# Mutations at the interface of a nanobody with a Herbaspirillum response regulatory domain

The target, a response regulatory domain-containing protein from Herbaspirillum, has the sequence MVQSQQLPRILIIDADLDAIETARFALWRSHLSCRIEWFDDAELANASLLTQALCQLRDQPTLILLDPRNFRGTEGYELLRTLCVYPQLAQIPLVLFTASPISSDFAAEQDNRIWYAAKPARPADYMELVTRCVQQRLKQPEMH

The starting binder, a nanobody, has the sequence EVQLVESGGGLVQAGGSLRLSCVASGIDIEFVPLAWYRQPPGNERDWVATITLGGTDYADSVKGRFTVSRDNAKNTLYLQMNSLEPEDTATYYCWDITFDIWGQGTLVTVSS

The predicted pose of the binder on its target:
Amino acid sequence: MVQSQQLPRILIIDADLDAIETARFALWRSHLSCRIEWFDDAELANASLLTQALCQLRDQPTLILLDPRNFRGTEGYELLRTLCVYPQLAQIPLVLFTASPISSDFAAEQDNRIWYAAKPARPADYMELVTRCVQQRLKQPEMH
Amino acid sequence: EVQLVESGGGLVQAGGSLRLSCVASGIDIEFVPLAWYRQPPGNERDWVATITLGGTDYADSVKGRFTVSRDNAKNTLYLQMNSLEPEDTATYYCWDITFDIWGQGTLVTVSS
Repeated sequence: MVQSQQLPRILIIDADLDAIETARFALWRSHLSCRIEWFDDAELANASLLTQALCQLRDQPTLILLDPRNFRGTEGYELLRTLCVYPQLAQIPLVLFTASPISSDFAAEQDNRIWYAAKPARPADYMELVTRCVQQRLKQPEMH
Repeated sequence: EVQLVESGGGLVQAGGSLRLSCVASGIDIEFVPLAWYRQPPGNERDWVATITLGGTDYADSVKGRFTVSRDNAKNTLYLQMNSLEPEDTATYYCWDITFDIWGQGTLVTVSS
């Protein structure tokens, strides 16, 4: 959902800088009107999101793309927990990258806040997945 | 650091019931997707059930007989298995889908 006076914010959180660059490039070339922000530090992302929400400093991201797996210790898990526990953040749509796909029926047929996806190994496939996820959240018509 | 430990397996007669437990440490199970898989002897692992924040889902072969649930206070995932059949014989595993963490498994044997 996009307010007419601000571009939607797409937030990428991933410990893998190559994955961040791949996702950013995919969105840049997609011609989608969106603002792309990113963190490669889960502890910083956690603190930033929570402070912005609690102090009402910015509108919420339109979508978060999160791969929590490769951060230090439990930092990726703690960020996921923050996004689930705090009411100010719990409504933000989230693509959660998991080690394996979870049934697509949950993601495709329900008005789910969280979309689970396996991150493809090939960069070209990852670019296609990222573009598709963001298009769906910007309420683009289905492409045939 | 993150660990999942299954228990509750054993020998049971066909038609019987058994409740499996999966105790987690290092994470709160409330906030992560978790699954039960089973591996029949000499076969590949088969999906049994998944629990996420959005709900639960079951393989067709166990729908109506098996129920997955959580006890957040004990940080434990359960699999209640009713109306067991010899085809349910397998080692049962719990799995953290996000972080790719498997338990060591618990053996269930259903005799005819």

Residues are numbered sequentially along each chain, not by an antibody scheme. The site includes the target's helical residues Tyr77, Arg81, Cys84, Val85 and Phe106, strand residues Leu96 and Tyr116, and loop residues Pro68, Arg69, Thr98, Ala99, Ser100 and Ile102. All structures and outcomes described here are computed, not measured.

Each candidate is made from the running best and compared with it. Mutated positions always belong to the binder, and their contact partners to the target.

## Phenylalanine 99 to leucine

In CDR3, Phe99 rests against the target's Pro68, Arg69 and Tyr77. Leucine here is predicted to weaken binding greatly. No reliable pose emerges, suggesting that a smaller aliphatic group cannot replace the broad ring.

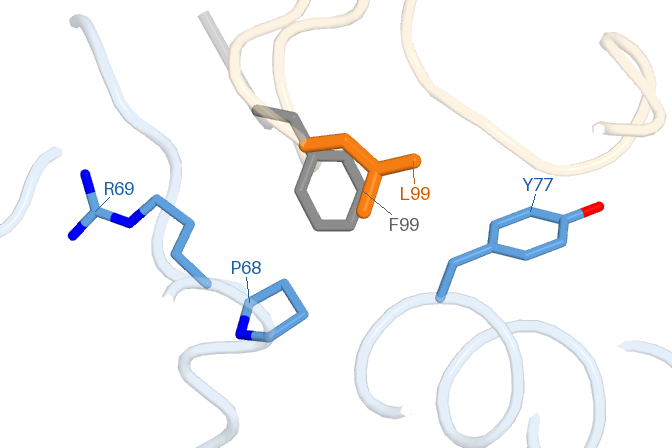
Phenylalanine 99 to leucine beside Pro68, Arg69 and Tyr77, with the old side chain gray, the new one orange and target residues blue. These views use one predicted model apiece and draw its polar contacts as dashes; only those that persist from model to model count as bonds in the text.

## Phenylalanine 99 to valine

If the same ring gives way to valine, binding is likely to be poorer. The placement is again uncertain, and hydrophobicity alone seems insufficient at this position.

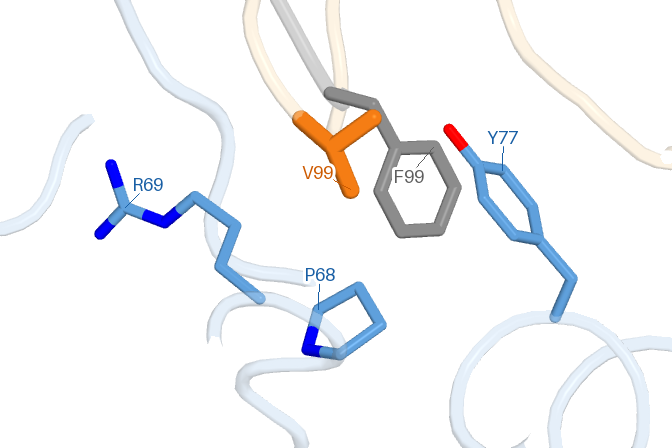
Phenylalanine 99 to valine, with the target's Pro68, Arg69 and Tyr77.

## Aspartate 28 to serine, proline 33 to leucine, glycine 54 to leucine

Asp28 hydrogen-bonds to the target's Tyr77 and forms a salt bridge with Arg81, Pro33 lies against Ile102 and Tyr116, and Gly54 grazes Gln110. Grafting these mutations onto the running best greatly loosens its predicted grip. With no dependable pose, their effects cannot be separated.

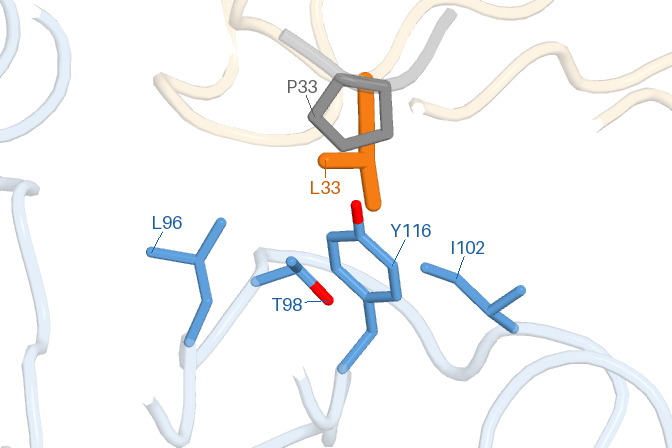
Proline 33 to leucine, with the target's Leu96, Thr98, Ile102 and Tyr116.

## Proline 33 to aspartate

This candidate alters only the CDR1 proline that meets the target's Ile102 and Tyr116. The mutation is predicted to weaken binding sharply, and the complex cannot be modelled with confidence. A charge probably suits this nonpolar contact poorly, and proline's backbone restraint may also matter.

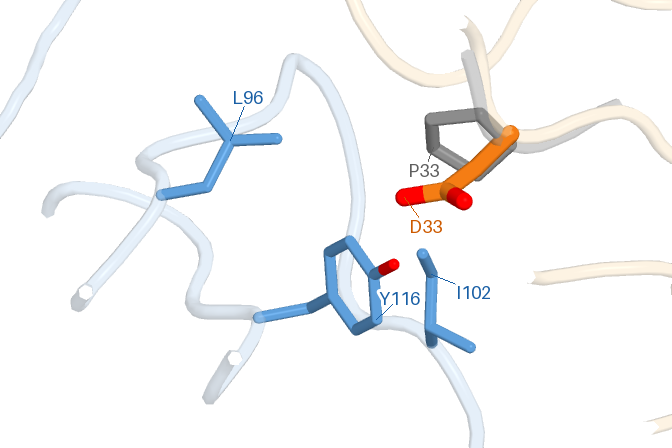
Proline 33 to aspartate, laid onto the earlier design's pose, with the target's Leu96, Ile102 and Tyr116.

## Threonine 52 to asparagine, phenylalanine 99 to isoleucine, aspartate 100 to asparagine

Thr52 touches the target's Ile102 and Tyr116, Phe99 covers Pro68, Arg69 and Tyr77, and Asp100 meets Ala99. If all three change, binding is likely to be far poorer. No trustworthy pose results; given the earlier single mutations, loss of the ring is a plausible cause.

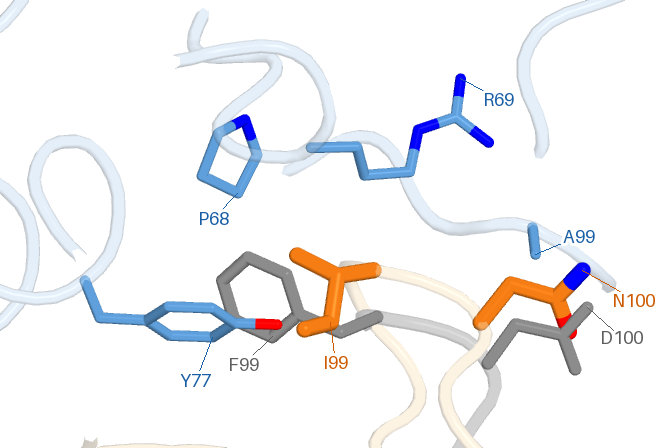
Phenylalanine 99 to isoleucine and aspartate 100 to asparagine, with the target's Pro68, Arg69, Tyr77 and Ala99.

## Phenylalanine 31 to methionine

Phe31 lies across the target's helical Arg81, Cys84 and Val85. Grafting methionine here loosens the predicted grip. It keeps Cys84 and Val85 but loses Arg81, perhaps because a slender, flexible chain covers the helix less well.

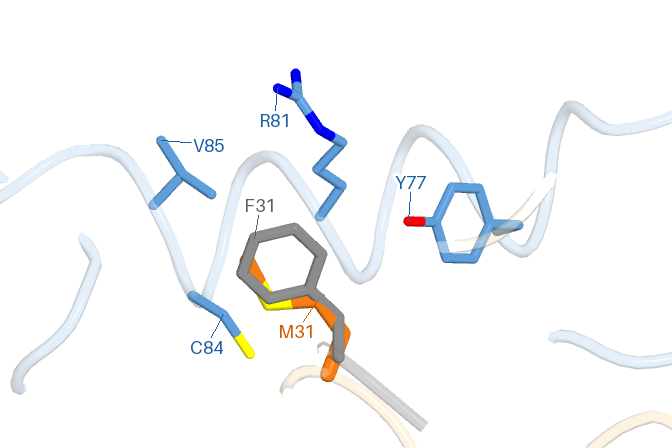
Phenylalanine 31 to methionine, with the target's Tyr77, Arg81, Cys84 and Val85.

## Isoleucine 27 to phenylalanine, aspartate 28 to asparagine, isoleucine 97 to phenylalanine

Ile27 touches the target's Tyr77, Asp28 bonds to Tyr77 and Arg81, and Ile97 meets Ser100 and Ile102 while pairing its backbone with Ala99. These mutations leave predicted binding much as it is. Phe27 keeps Tyr77, and Asn28 only brushes Arg81. Phe97 touches the target's Thr98 and Ile102 and adds a backbone bond to Ser100, while binder Pro33 and Thr52 lose Ile102. Gains and losses may cancel, and the candidate is not kept.

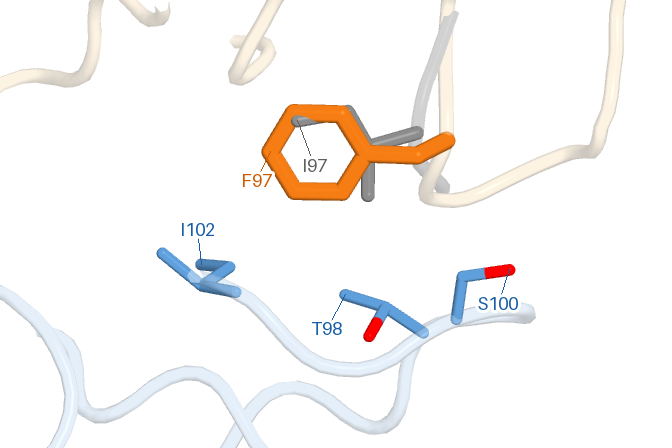
Isoleucine 97 to phenylalanine, with the target's Thr98, Ser100 and Ile102.

## Threonine 98 to isoleucine

The binder's Thr98 contacts the target's Pro68 and Thr98 and pairs its backbone with Ala99. If it becomes isoleucine, binding is likely to be better. Ile98 keeps these contacts and reaches Leu96, while binder Phe99 gains Gly76. A longer, nonpolar side chain with the same branching appears to fill this hydrophobic recess more fully. This candidate becomes the running best.

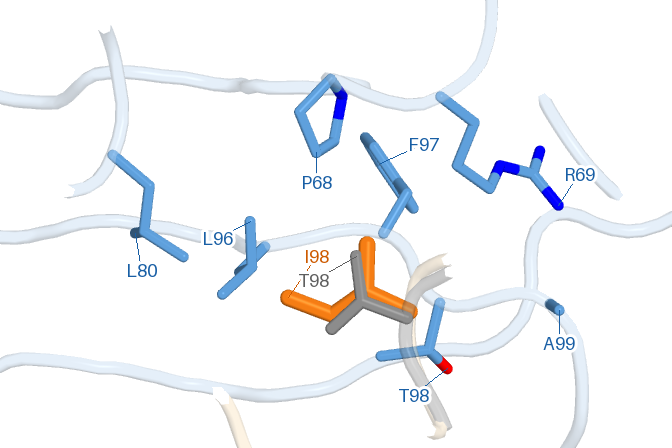
Threonine 98 to isoleucine, with the target's Pro68, Arg69, Leu80, Leu96, Phe97, Thr98 and Ala99.

## Valine 32 to leucine, aspartate 57 to asparagine, tryptophan 95 to tyrosine

Val32 touches the target's Tyr77, Asp57 touches Phe106, and Trp95 touches Ser100. Grafting the three mutations onto the running best improves its predicted grip. Leu32 retains Tyr77, Asn57 skims Asp105 and Phe106, and Tyr95 adds a hydrogen bond to Ser100. That bond may help, as may removing a negative charge near Asp105, but neither is isolated. All three are carried forward.

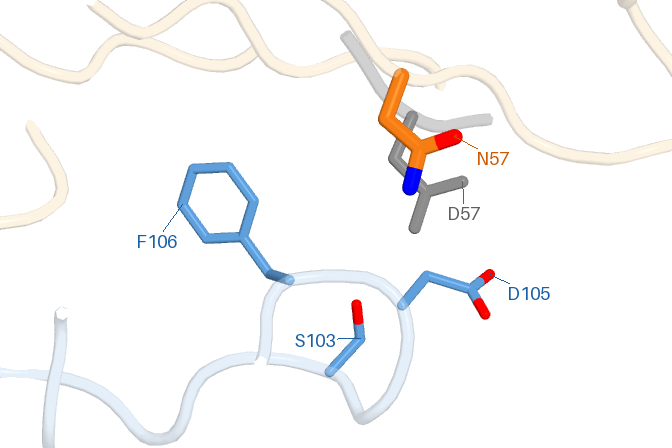
Aspartate 57 to asparagine, with the target's Ser103, Asp105 and Phe106.

## Isoleucine 27 to leucine, leucine 32 to valine, tyrosine 95 to leucine

Ile27 and Leu32 both contact the target's Tyr77, and Tyr95 bonds to Ser100. This combination is predicted to weaken binding. Both Tyr77 contacts persist, but Leu95 hardly reaches Ser100, making the lost hydrogen bond and ring the most visible explanation.

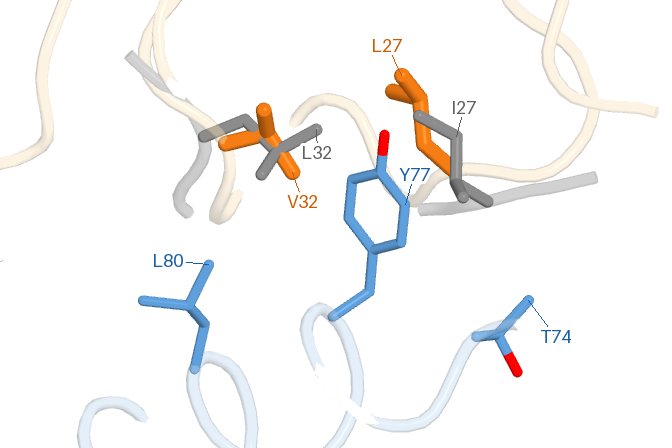
Leucine 32 to valine and isoleucine 27 to leucine, with the target's Thr74, Tyr77 and Leu80.

## Aspartate 28 to asparagine, proline 33 to leucine, isoleucine 98 to glycine

Asp28 now only grazes the target's Arg81, Pro33 meets Tyr116, and Ile98 sits against Pro68 and Leu96. If these mutations are made, binding is likely to be much poorer. The pose is unreliable. Glycine would empty the recess and loosen CDR3, though replacing the proline may contribute too.

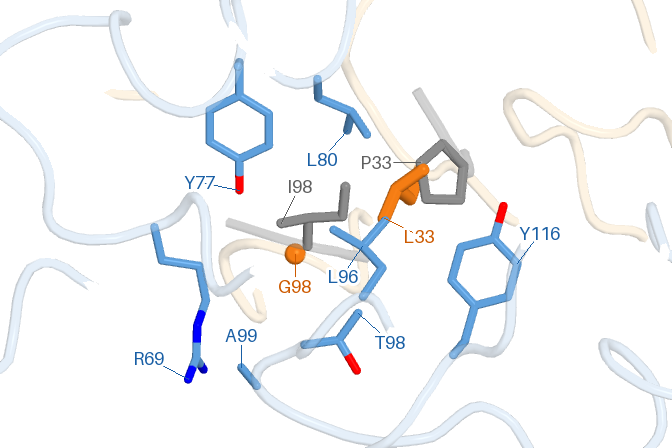
Isoleucine 98 to glycine and proline 33 to leucine, with the target's Arg69, Tyr77, Leu80, Leu96, Thr98, Ala99 and Tyr116.

## Isoleucine 27 to tryptophan, phenylalanine 31 to leucine, isoleucine 98 to glutamate

Ile27 touches the target's Tyr77, Phe31 spans Arg81, Cys84 and Val85, and Ile98 occupies the recess. Grafting this set greatly loosens the predicted grip. Trp27 keeps Tyr77 and Leu31 trades Val85 for Tyr77, but binder Val2 and Asp96 lose that residue. Glu98 gives up the backbone bond to Ala99 and approaches the target's Asp67, where charge repulsion is a likely penalty.

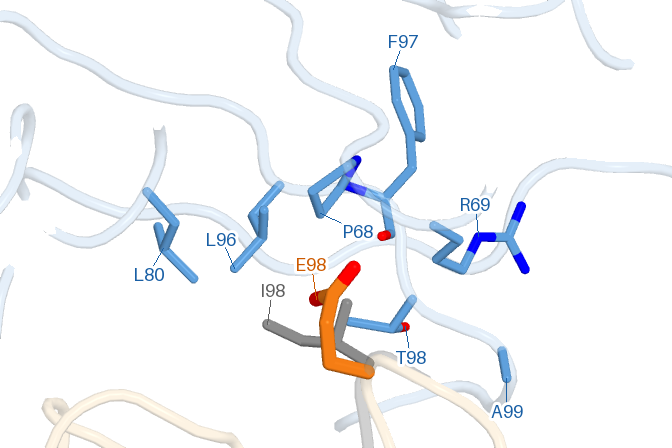
Isoleucine 98 to glutamate, with the target's Pro68, Arg69, Leu80, Leu96, Phe97, Thr98 and Ala99.

## Proline 33 to leucine, isoleucine 98 to leucine, phenylalanine 99 to tyrosine

Pro33 meets the target's Tyr116, Ile98 meets Pro68, Leu96 and Ala99, and Phe99 meets Pro68, Arg69, Gly76 and Tyr77. These mutations are predicted to weaken binding markedly. Leu33 makes only glancing contacts, and Leu98 stays in the recess without the Ala99 backbone bond. Tyr99 bonds to the backbone of Gly76 and Tyr77 but leaves Pro68 and Arg69. Together these shifts suggest a less well seated CDR3.

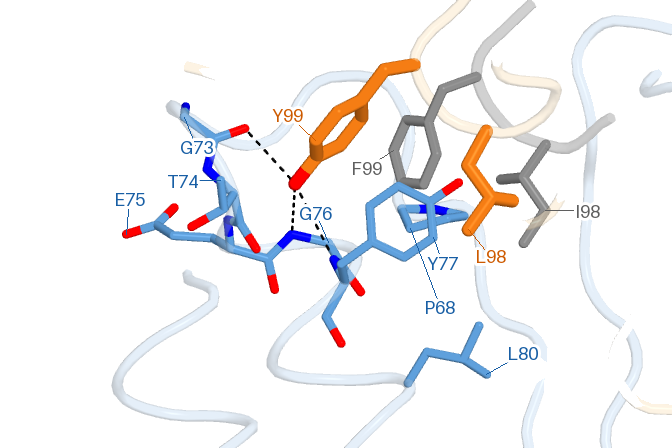
Isoleucine 98 to leucine and phenylalanine 99 to tyrosine, with the target's Pro68, Gly73, Thr74, Glu75, Gly76, Tyr77 and Leu80.

## Phenylalanine 31 to isoleucine, leucine 53 to tyrosine, asparagine 57 to histidine

Phe31 covers the target's Arg81, Cys84 and Val85, Leu53 touches Cys84, and Asn57 skims Asp105 and Phe106. If all three are mutated, binding is likely to be poorer. Ile31 exchanges Val85 for Tyr77, Tyr53 adds Ile114 and a hydrogen bond with Tyr116, and His57 bonds to Glu109. However, binder Val2 and Asp96 lose Tyr77, and Thr52 loses Phe106, which may outweigh the gains.

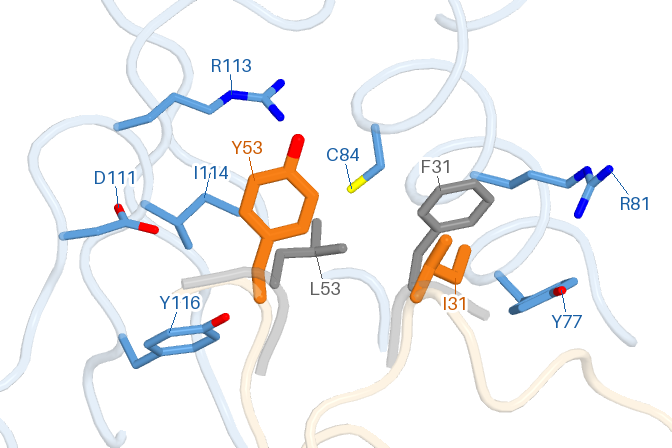
Phenylalanine 31 to isoleucine and leucine 53 to tyrosine, with the target's Tyr77, Arg81, Cys84, Asp111, Arg113, Ile114 and Tyr116.

## Leucine 32 to glycine, isoleucine 97 to valine, aspartate 100 to asparagine

Leu32 touches the target's Tyr77, Ile97 touches Thr98 and Ile102, and Asp100 touches Ala99. Grafting these mutations loosens the predicted grip. Asn100 keeps its partner, but Gly32 has no lasting contact, and Val97 gains Ser100 while losing Ile102. Reduced hydrophobic coverage is a plausible cause.

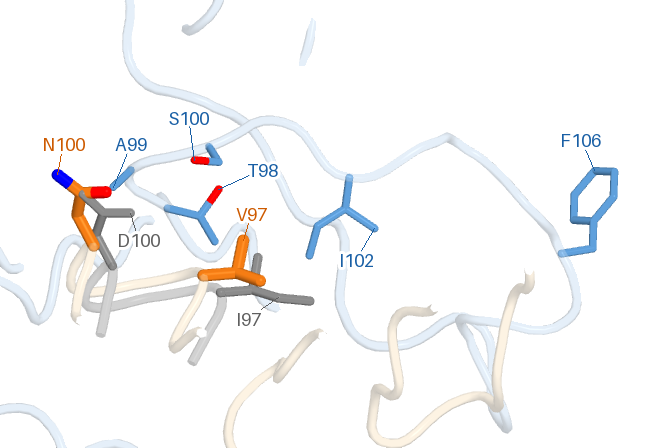
Isoleucine 97 to valine and aspartate 100 to asparagine, with the target's Thr98, Ala99, Ser100, Ile102 and Phe106.

## Phenylalanine 31 to valine, threonine 50 to valine, phenylalanine 99 to tyrosine

Phe31 lies on the target's Arg81, Cys84 and Val85, Thr50 on Phe106, and Phe99 on Pro68, Arg69, Gly76 and Tyr77. These mutations leave predicted binding about the same. Val31 contacts Tyr77, Leu80, Arg81 and Cys84, and Val50 keeps Phe106. Tyr99 retains Pro68 and Arg69 and bonds to the backbone of Pro68 and Tyr77. Tyrosine thus seems tolerable here, pointing to positions 33 and 98 in the earlier tyrosine candidate. The running best is unchanged.

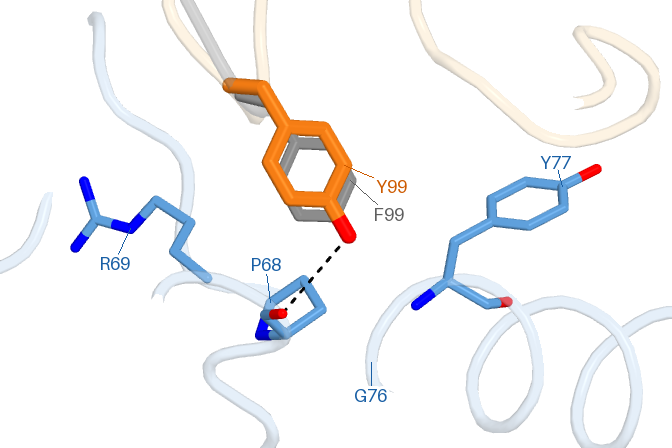
Phenylalanine 99 to tyrosine, with the target's Pro68, Arg69, Gly76 and Tyr77.

## Aspartate 28 to arginine, aspartate 96 to lysine, isoleucine 98 to arginine

Asp28 grazes the target's Arg81, Asp96 bonds to Tyr77, and Ile98 fills the recess. If all three become basic, binding is likely to be far poorer. No convincing pose forms. Positive charge near Arg81 and in the hydrophobic recess could each be costly.

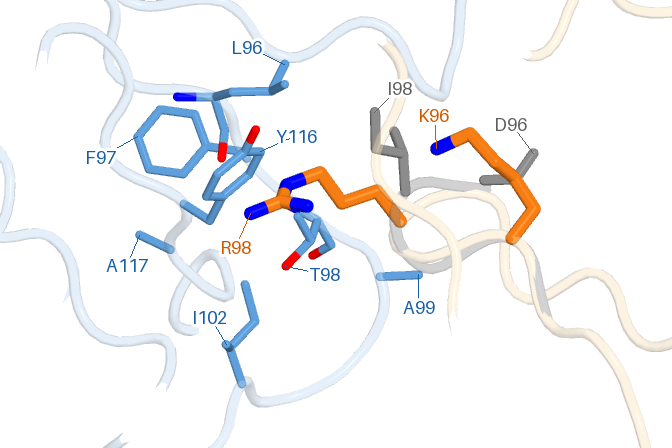
Isoleucine 98 to arginine and aspartate 96 to lysine, laid onto the earlier design's pose, with the target's Leu96, Phe97, Thr98, Ala99, Ile102, Tyr116 and Ala117.

## Isoleucine 27 to valine, isoleucine 29 to leucine, threonine 52 to isoleucine

Ile27 touches the target's Tyr77, Ile29 has no consistent partner, and Thr52 meets Phe106 and Tyr116. Grafting these mutations improves the predicted grip. Val27 keeps Tyr77 and Leu29 still lacks a partner, whereas Ile52 adds Ala107 and Gln110. Fuller nonpolar packing by CDR2 is the likeliest reason, although it is not tested alone. All three are kept.

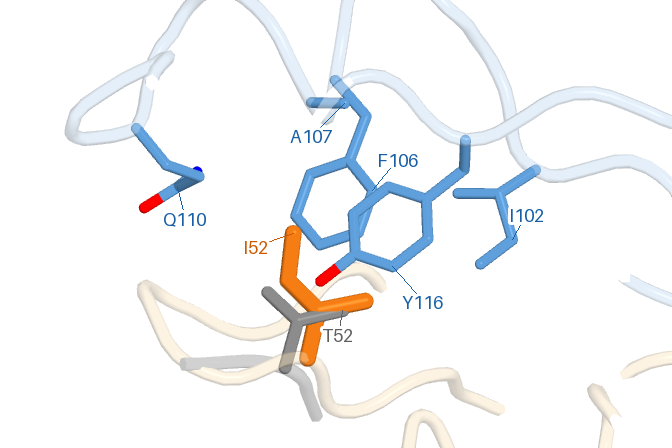
Threonine 52 to isoleucine, with the target's Ile102, Phe106, Ala107, Gln110 and Tyr116.

## The final design

The overall best carries Val27, Leu29, Leu32, Ile52, Asn57, Tyr95 and Ile98. Its interface is modelled with confidence, and it is predicted to bind far better than the start.

Its sequence is EVQLVESGGGLVQAGGSLRLSCVASGVDLEFLPLAWYRQPPGNERDWVATIILGGTNYADSVKGRFTVSRDNAKNTLYLQMNSLEPEDTATYYCYDIIFDIWGQGTLVTVSS

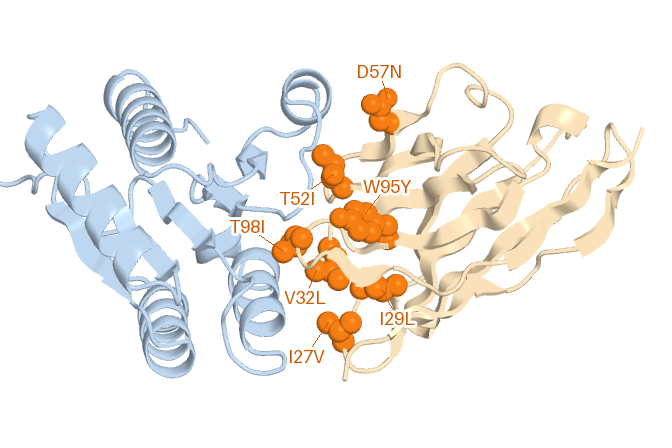
The whole final complex, with the target pale blue, the binder pale orange and side chains that differ from the start as orange spheres.

## What the target asks of a binder

The predictions favor a CDR3 whose backbone pairs with the target's Ala99 and Ser100. Its side chains are best hydrophobic at 97, isoleucine at 98 against Pro68 and Leu96, and aromatic at 99 against Pro68, Arg69 and Tyr77. Tyrosine at 95 and aspartate at 96 supply hydrogen bonds to Ser100 and Tyr77.

In CDR1, they favor proline at 33, nonpolar residues at 27 and 32 around the target's Tyr77, and phenylalanine at 31 along the helix. The salt bridge from binder Asp28 to Arg81 appears less essential. In CDR2, isoleucine at 52 suits the surface between Phe106 and Tyr116, though the evidence comes from a combined change.

The predictions argue against replacing Pro33, aliphatic residues at 99, charge or glycine at 98, and new polar contacts gained at the expense of those around the target's Tyr77.